Target sequence, a resolvase from Vibrionaceae (possibly a single domain): MLIKTYLRASTTDQDADRAKNELQAFAHEHNVRIASFYTEQLSGAKLERAELARLIEGSHRGSVLLIEKVDRLSHLPFEQWKELKQKLVEISLYSINR

Starting antibody Fv: VH: QVQLQQSGAELVKPGASVKLSCKASGYTTLFDNIHWVKQRPGQGLEWIGEIFTLNGKTNYNQIFEGKATLTVDKSSTTAYLQLSSLTSEDSAVYYCARGKRYYGFFDYWGQGTSVTVSS VL: DIVMTQSPSSLTVTAGEKVTMTCKSSQSLYDDDLGLPYLTWYQQIPGQPPKLLIYWGSDRYSGVPDRFTGSGSGTDFTLTISSVQAEDLAVYYCQNTLGDTYTFGVGTKLELK

Predicted complex (target, then binder):
């Protein structure tokens, strides 16, 4: 089981650090190991998600995408959303906060 | 591929209890949910509940509360459905199915276990 | 609980015909976070367990023939079989998984003449 995380940092590193700490605490609580952290640096005008694309490309059947909140995947460009949707059938998405 | 292997058919008397098993194999994860579905002869599908493999957390259809108990053995990837105080209304095929939280669909199904409650 | 209403209860058609069946939910099945409808279609061939056919309202599961199309939005969903084949003889169930109880419709039985 290969666990990957996706973090979104829009304007401050404090939000990404808090999310990373929550994900690490969840992994510790459940005795699982996070293999990699993908951190997206987003400006307000930039919609493309290069780190999410790298995560998707490197993911296989049995991979786990562990995120803080599902809304971290919202507002994707249509083609990137379509690629994620197709990949979700192969992998497991889990959000620690609802 | 994912496979769900269910335990064999049960012939039981009214008032007894029965415990059905569902062993998952293949590309499964601790983040999978196991769902249980009841189907009476010639009838439709009825969702019993789900159990989250990671922590054993359950969610039941209200009409099965008190009737059904879901458990999971995390180390063997085996889910269990216990049915208590059996009546003829419990005579059915019971399916387990694999889902993933937030996906909202069951992509792999077991072969079903027939339970017959007969006096 | 979200009530799932399927119609018609049964259909008898000739092979090669186009078939349309409907599923209506008592509430919208869209999830706000992912923008996905939590409506699934299953096929159950007599004597077999159900099989996943269509998920998220319109997405075809792997191995499902192109003749199966899911459509609709909100509360009104449709399953269409563009040219019915003999192996499509089954009961078709829709399911909601947005609500607290993952309710199924009562099914639509497809029969061939």
């Amino acid at each position: 089981m290969l666990i990957k995380t996706y973090l979104r940092a829009s304007t401050t590193d404090q939000d990404a650090d808090r999310a990373k700490n929550e994900l690490q605490a969840f992994a510790h609580e459940h005795n699982v190991r996070i293999a990699s952290f993908y951190t997206e640096q987003l400006s307000g005008a930039k919609l493309e998600r290069a780190e999410l694309a790298r995560l998707i490309e490197g993911s296989h059947r049995g991979s786990v995408l562990l995120i803080e909140k599902v809304d971290r995947l919202s507002h994707l460009p249509f083609e990137q959303w379509k690629e994620l949707k197709q990949k979700l059938v192969e992998i497991s998405l889990y959000s620690i906060n609802r | 591929q994912v496979q769900l292997q269910q335990s064999g058919a049960e012939l039981v008397k009214p008032g007894a209890s029965v415990k059905l098993s569902c062993k998952a194999s293949g590309y499964t994860t601790l983040f999978d949910n196991i769902h249980w579905v009841k189907q009476r002869p010639g009838q439709g599908l009825e969702w019993i509940g789900e159990i989250f493999t990671l922590n054993g957390k359950t969610n039941y259809n209200q009409i099965f509360e008190g009737k059904a108990t879901l458990t999971v053995d995390k180390s063997s990837t085996t889910a269990y459905l216990q049915l208590s105080s059996l009546t003829s209304e419990d005579s059915a095929v019971y399916y387990c199915a694999r889902g993933k939280r937030y996906y909202g669909f069951f992509d792999y199904w077991g072969q079903g276990t027939s339970v017959t409650v007969s006096s | 609980d979200i009530v799932m209403t399927q119609s018609p209860s049964s259909l008898t058609v000739t092979a090669g015909e186009k078939v349309t069946m409907t599923c209506k939910s008592s509430q919208s099945l869209y999830d706000d976070d992912l923008g996905l409808p939590y409506l699934t279609w299953y096929q159950q061939i007599p004597g077999q367990p159900p099989k996943l056919l269509i998920y998220w309202g319109s997405d075809r599961y792997s191995g499902v023939p192109d003749r199966f199309t899911g459509s609709g939005s909100g509360t009104d969903f449709t399953l269409t079989i563009s040219s019915v084949q003999a192996e499509d003889l089954a009961v078709y169930y829709c399911q909601n998984t947005l609500g607290d109880t993952y309710t199924f419709g009562v099914g639509t039985k497809l029969e061939l003449k």

The site combined a largely hydrophobic strand surface (Ile3, Val64, Leu66 and Ser92 to Ser95) with helices carrying Phe26 and His30, Val70, and Trp81 to Val89. The heavy-chain loops covered the strands and reached Phe26, His30 and Leu88, while the light chain lay against Val70 and the Trp81 helix, where light-chain Asp59 formed a salt bridge with target Lys85.

All structures and changes in binding described here were computed rather than measured. Numbering is sequential along each chain, and residues without a heavy-chain or light-chain label belong to the target. Each variant was compared with the working design, the best one up to that point.

## Variant 1: heavy-chain Y27D

Heavy-chain Y27D replaced a CDR-H1 tyrosine that rested against target Arg61. Computed binding was essentially unchanged, and the substitution was not kept. The aspartate found no lasting partner despite its complementary charge, which suggested that the Arg61 contact contributed little.

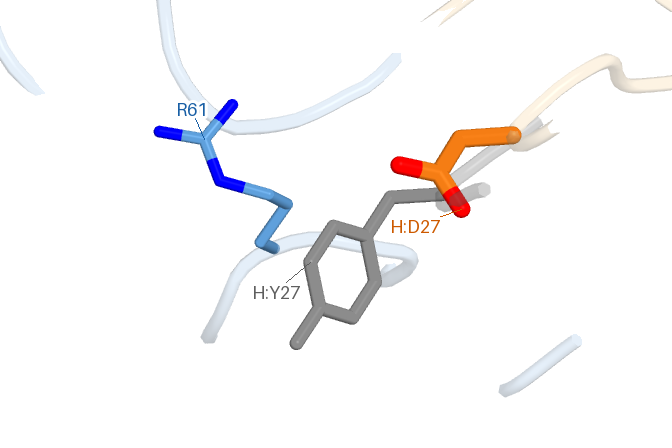
Heavy-chain Y27D beside target Arg61, with the old side chain in gray, the new one in orange and the target in blue. Here and below, any dashes link polar atoms that lie close in one sampled model; the text counts only contacts that most of the models share.

## Variant 2: heavy-chain F31L

Heavy-chain F31L altered the CDR-H1 ring that sat among Met1, Ile3, Phe26, Val64 and Tyr94. Computed binding went down. Leucine held on to Val64 and Tyr94 but missed the rest, so it was probably too small to span this hydrophobic patch.

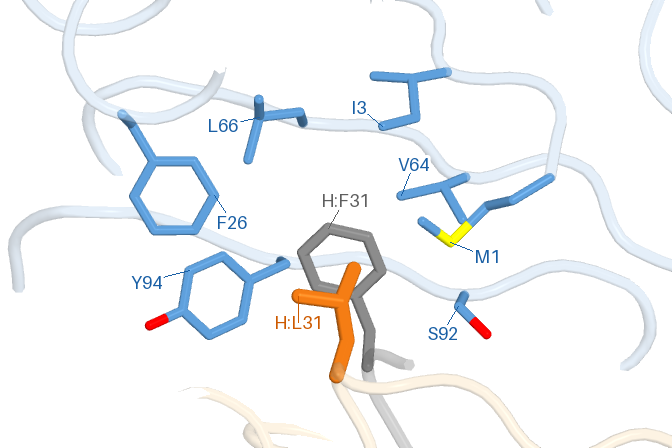
Heavy-chain F31L among target Met1, Ile3, Phe26, Val64 and Tyr94.

## Variant 3: heavy-chain F31A and Y103V

Heavy-chain F31A removed the same ring, while heavy-chain Y103V replaced a CDR-H3 tyrosine that lay on Leu88 and Leu93 and hydrogen-bonded to the backbone of Leu88, Ile91 and Leu93. The pair left computed binding about level and was not adopted. Alanine touched Val64 and Ser92, valine touched Leu88 and Val89, and heavy-chain Asn55 gained a hydrogen bond to Tyr94. Gains from the valine or that new bond may have offset the missing ring, but the effects could not be separated.

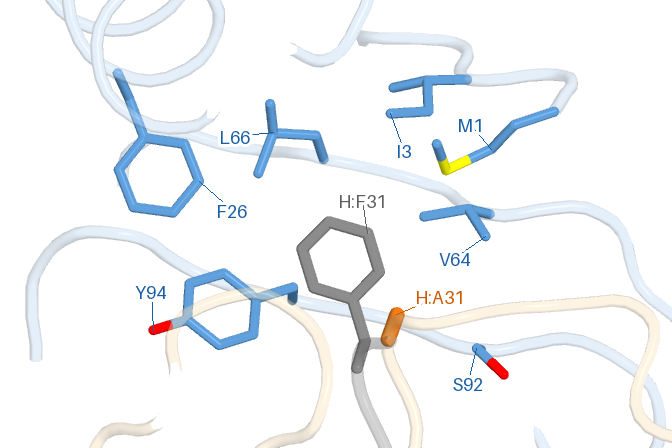
Heavy-chain F31A with target Ile3, Phe26, Val64, Ser92 and Tyr94.

## Variant 4: heavy-chain D32Y

Heavy-chain D32Y enlarged a CDR-H1 residue that only grazed Ser92. With the tyrosine, computed binding went down. It engaged Ser92 no better, and heavy-chain Tyr27, Thr29 and Phe52 lost their contacts with Arg61, Val64 and Tyr94, respectively. The added bulk may have displaced its neighbors.

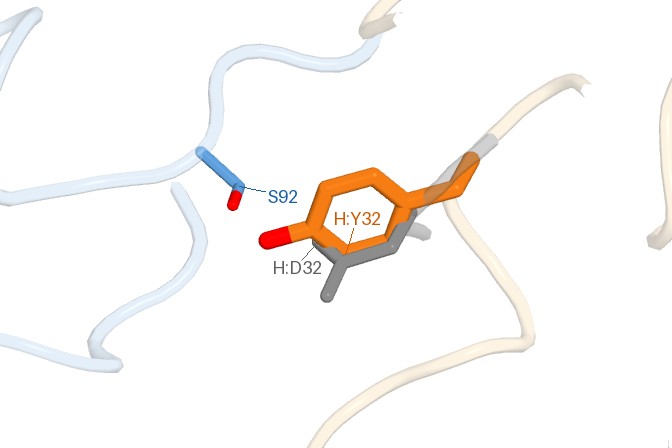
Heavy-chain D32Y next to target Ser92.

## Variant 5: heavy-chain T29I and light-chain L98Y

Heavy-chain T29I changed a CDR-H1 threonine lying on Gly62 and Val64, and light-chain L98Y changed a CDR-L3 leucine with no stable target contact. Computed binding went down for the pair. Neither new side chain settled on the target, and heavy-chain Tyr27 left Arg61. A poorer fit of CDR-H1 was plausible, although the light-chain substitution could also have contributed.

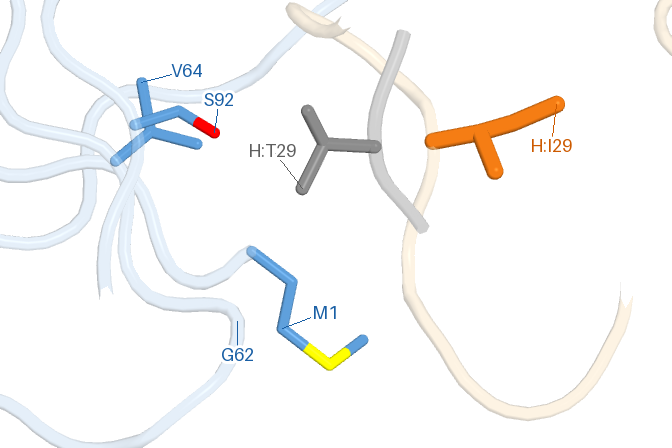
Heavy-chain T29I near target Met1, Gly62, Val64 and Ser92.

## Variant 6: heavy-chain Y103Q

Heavy-chain Y103Q exchanged the CDR-H3 tyrosine that touched Leu88 and Leu93 and bonded to the backbone there and at Ile91. Computed binding went up, and this became the working design. Glutamine hydrogen-bonded to the backbone of Leu88 and Val89, near the end of their helix, where a flexible amide may suit exposed carbonyls better than a bulky ring. Neighboring contacts shifted too: heavy-chain Lys100 traded its bond to the Ile91 backbone for one to Ser92, and heavy-chain Tyr102 left Tyr94 and reached Val70.

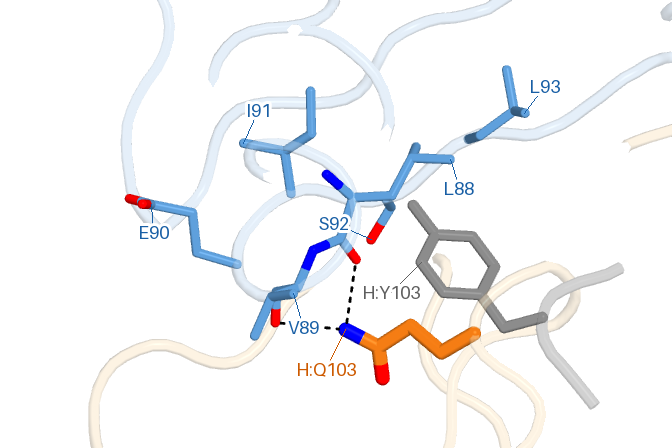
Heavy-chain Y103Q along the target segment from Leu88 to Leu93.

## Variant 7: heavy-chain F52K

Heavy-chain F52K put a charge in place of the CDR-H2 ring that leaned on Tyr94. This sent computed binding down. Lysine hardly reached Tyr94, and although heavy-chain Leu54 picked up that contact, the target ring appeared to prefer a nonpolar partner at heavy-chain position 52.

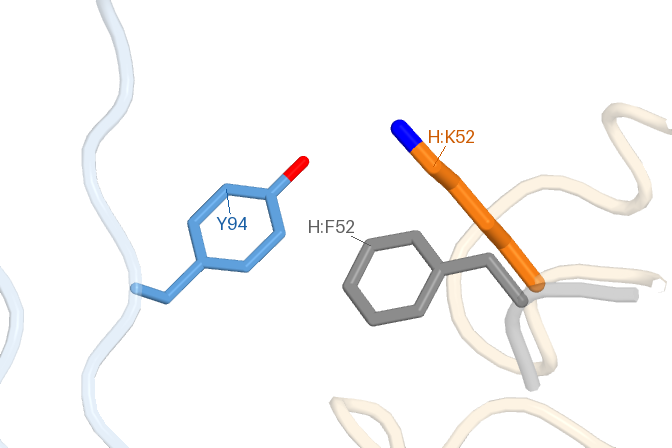
Heavy-chain F52K beside target Tyr94.

## Variant 8: heavy-chain F52L and R101Q

Heavy-chain F52L changed the same partner of Tyr94, and heavy-chain R101Q replaced a CDR-H3 arginine that no longer held any consistent contact. Computed binding went up, and both joined heavy-chain Y103Q in the working design. Leucine preserved the packing against Tyr94, while glutamine also met that ring and hydrogen-bonded to the Ser95 backbone. Further contacts appeared with His30, Asp71 and Leu73. The new backbone bond offered a likely explanation, but neither substitution was tested alone.

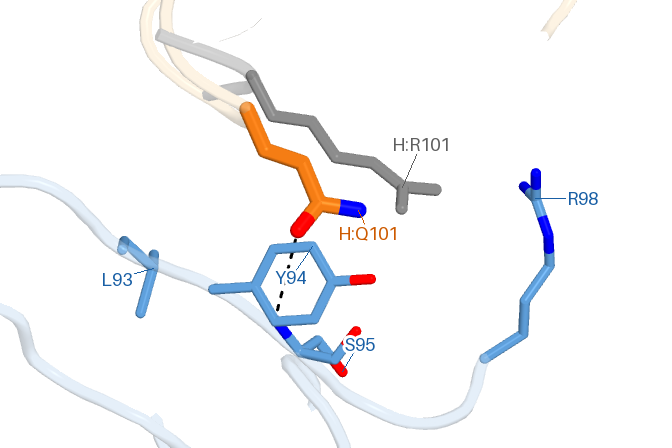
Heavy-chain R101Q with target Leu93, Tyr94, Ser95 and Arg98.

## Variant 9: heavy-chain L54N and Y102D

Heavy-chain L54N replaced the CDR-H2 leucine on Phe26 and His30, and heavy-chain Y102D replaced the CDR-H3 tyrosine on Val70, Leu93 and Ser95. Computed binding went down sharply. Asparagine kept His30 but lost Phe26, while aspartate kept Leu93 and hydrogen-bonded to Ser95 but lost Val70. The new polar bonds probably could not repay the lost hydrophobic packing and the cost of taking these groups out of water.

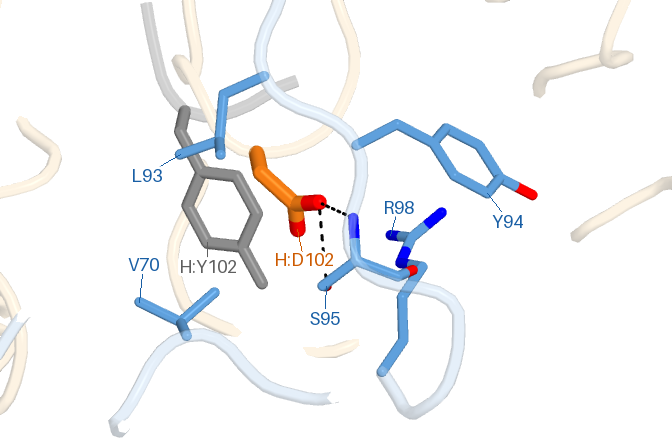
Heavy-chain Y102D with target Val70, Leu93, Tyr94, Ser95 and Arg98.

## Variant 10: heavy-chain F31Y and D32N

Heavy-chain F31Y added a hydroxyl to the ring in the hydrophobic patch, which by now also touched Leu66, and heavy-chain D32N neutralized the aspartate skimming Ser92. Together they brought computed binding far down. Tyrosine retained Ile3, Val64 and Tyr94 but lost Met1, Phe26 and Leu66, and asparagine had no stable partner. The nonpolar patch may have accommodated the hydroxyl poorly, though the asparagine's share remained unknown.

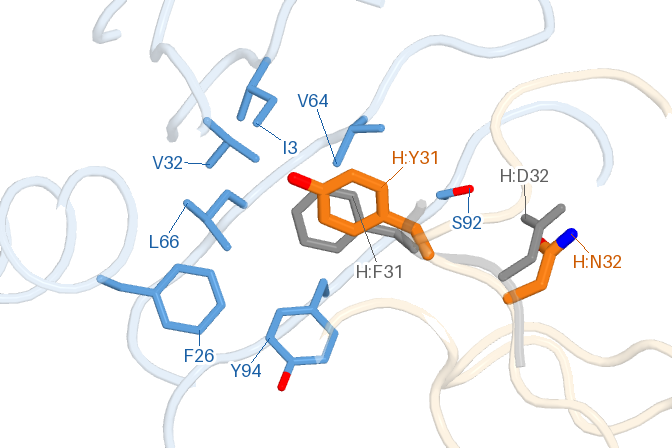
Heavy-chain F31Y and D32N among target Ile3, Phe26, Val64, Leu66, Ser92 and Tyr94.

## Variant 11: heavy-chain L30I and light-chain L34Y

Heavy-chain L30I altered a CDR-H1 contact with Met1. Light-chain L34Y replaced a CDR-L1 leucine that nestled against Val70, Leu73 and Leu93 and bonded through its backbone to Trp81. Computed binding went down. Isoleucine merely brushed Val32, and tyrosine lay against Trp81 alone. Leucine's shape seemed to fit better at one or both positions, with the more extensive loss of contact on the light-chain side.

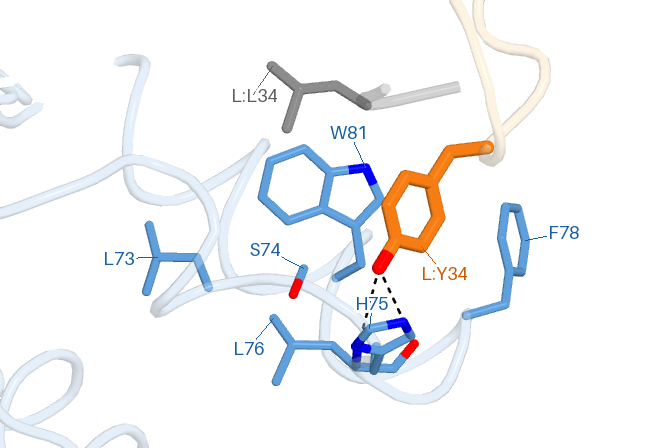
Light-chain L34Y near target Leu73, Ser74, Phe78 and Trp81, with the old binder laid onto the new pose.

## Variant 12: light-chain L36P

Light-chain L36P changed a CDR-L1 leucine that lay along Lys85. Proline took computed binding down. It touched Trp81 instead, and nearby light-chain Leu34 lost Leu73, suggesting that the constrained backbone had repositioned the loop.

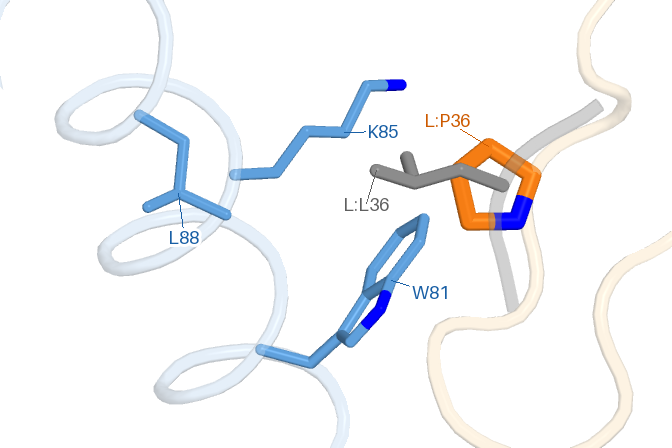
Light-chain L36P facing target Trp81, Lys85 and Leu88.

## Variant 13: heavy-chain Q103K and light-chain W56Y

Heavy-chain Q103K replaced the glutamine bonded to the backbone of Leu88 and Val89, and light-chain W56Y shrank the CDR-L2 ring covering Lys85, Leu88 and Val89. Computed binding went down by a large margin. Lysine lost the backbone bonds and sat near the likewise positive Arg98, while tyrosine reached only Lys85. Charge repulsion and reduced coverage of the helix could both have contributed.

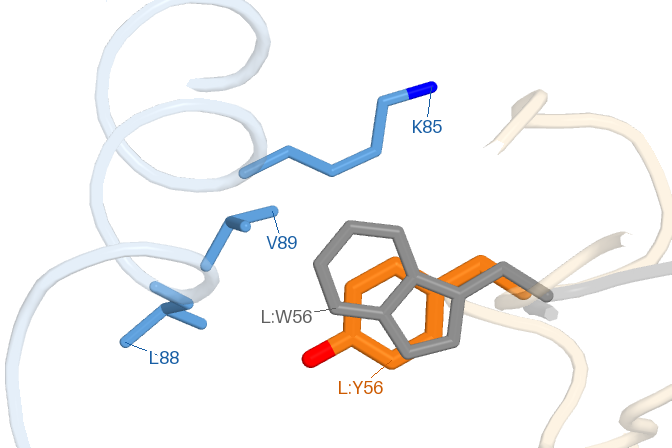
Light-chain W56Y against target Lys85, Leu88 and Val89.

## Variant 14: heavy-chain K57E and light-chain D33N

Heavy-chain K57E reversed a CDR-H2 charge at the fringe of Tyr94, and light-chain D33N neutralized a CDR-L1 aspartate touching Val70 and Asp71. Computed binding held about steady, so neither was carried forward. The contacts also stayed the same. Charge seemed to matter little at these positions, unless opposing effects canceled.

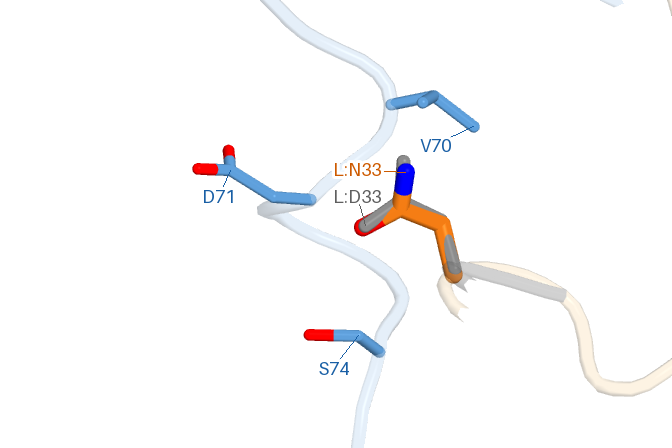
Light-chain D33N beside target Val70, Asp71 and Ser74.

## Variant 15: heavy-chain L54T

Heavy-chain L54T shortened the leucine that bridged Phe26 and His30. Here computed binding went down. Threonine kept only His30, as asparagine had, and the framework residue heavy-chain Lys74 lost its hydrogen bond to the His30 backbone. Reaching Phe26 probably required a longer nonpolar side chain.

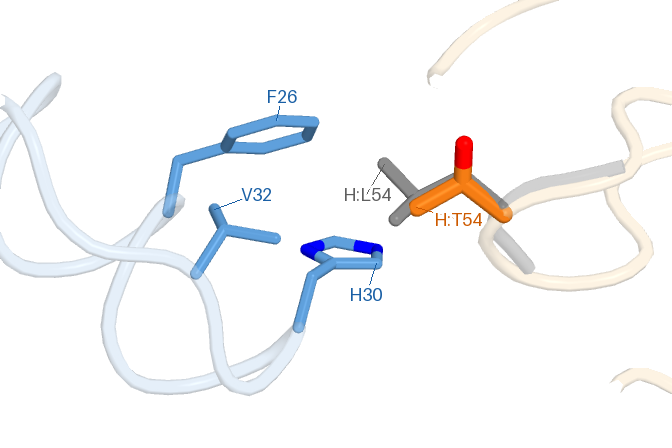
Heavy-chain L54T with target Phe26, His30 and Val32.

## Variant 16: heavy-chain Y27L and L54W

Heavy-chain Y27L removed the ring on Arg61, and heavy-chain L54W enlarged the residue on Phe26 and His30. The combination moved computed binding down. The new leucine made no lasting contact. Tryptophan kept Phe26 and His30 and added Tyr94, but heavy-chain Phe31 lost Phe26. Since losing Arg61 had been tolerated in variant 1, crowding by tryptophan was the likelier cause, though it was not isolated.

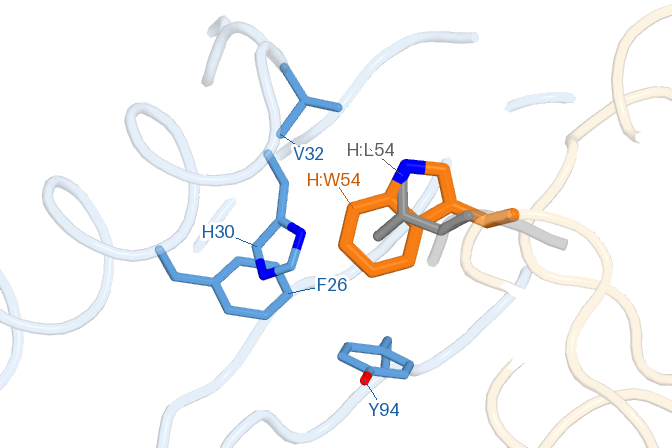
Heavy-chain L54W with target Phe26, His30, Val32 and Tyr94.

## Variant 17: heavy-chain F31K

Heavy-chain F31K put lysine where phenylalanine touched Met1, Ile3, Phe26, Val64, Leu66 and Tyr94. Computed binding went down steeply. Of those partners only Val64 remained, and other heavy-chain contacts with Arg61, Gly62 and His30 were lost. A flexible, charged side chain was presumably a poor match for so nonpolar a surface.

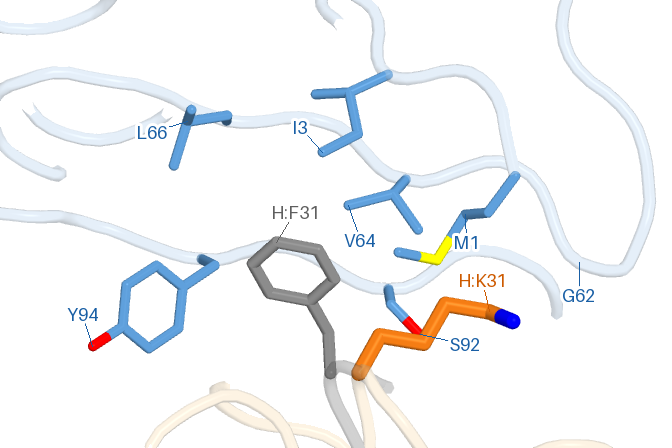
Heavy-chain F31K among target Met1, Ile3, Val64, Leu66 and Tyr94.

## The final design

The best design was variant 8, which carried heavy-chain F52L, R101Q and Y103Q. Its computed binding was far above that of the start, and its interface was predicted with confidence.

Final sequence: VH: QVQLQQSGAELVKPGASVKLSCKASGYTTLFDNIHWVKQRPGQGLEWIGEILTLNGKTNYNQIFEGKATLTVDKSSTTAYLQLSSLTSEDSAVYYCARGKQYQGFFDYWGQGTSVTVSS VL: DIVMTQSPSSLTVTAGEKVTMTCKSSQSLYDDDLGLPYLTWYQQIPGQPPKLLIYWGSDRYSGVPDRFTGSGSGTDFTLTISSVQAEDLAVYYCQNTLGDTYTFGVGTKLELK

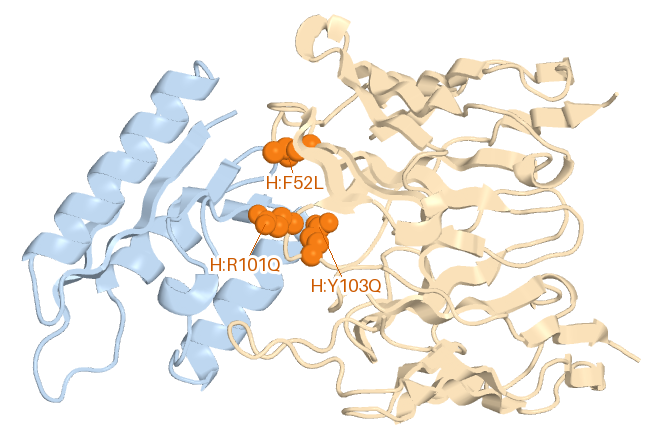
The whole final complex, with the target in pale blue, the binder in pale orange and the side chains that differ from the start as orange spheres.

## What this target wants from a binder

The predictions favored closely fitted nonpolar side chains over the patch around Ile3, Phe26, Val64 and Tyr94: phenylalanine at heavy-chain 31, leucine at heavy-chain 54, and leucine or phenylalanine at heavy-chain 52. Where the target offered backbone for hydrogen bonding, they favored neutral amides. The clearest case was heavy-chain Gln103 at Leu88 and Val89, while heavy-chain Gln101 at Ser95 was supported only as part of a pair.

Toward the other helices, the preferred design kept heavy-chain Tyr102 and light-chain Leu34 on Val70 and Leu93, and light-chain Leu36 and Trp56 along the Lys85 helix, although most of that evidence came from paired substitutions. The salt bridge from light-chain Asp59 persisted but was never tested. Heavy-chain 27 and 57 and light-chain 33 looked more tolerant of change.

The predictions argued against lysine at heavy-chain 31 or 52, leucine at heavy-chain 31, short polar residues at heavy-chain 54, tyrosine at heavy-chain 32 and proline at light-chain 36. Less directly, they disfavored a hydroxyl on the ring at heavy-chain 31, extra bulk at heavy-chain 54, a positive charge near target Arg98, and giving up hydrophobic packing on Phe26 and Val70 for polar contacts.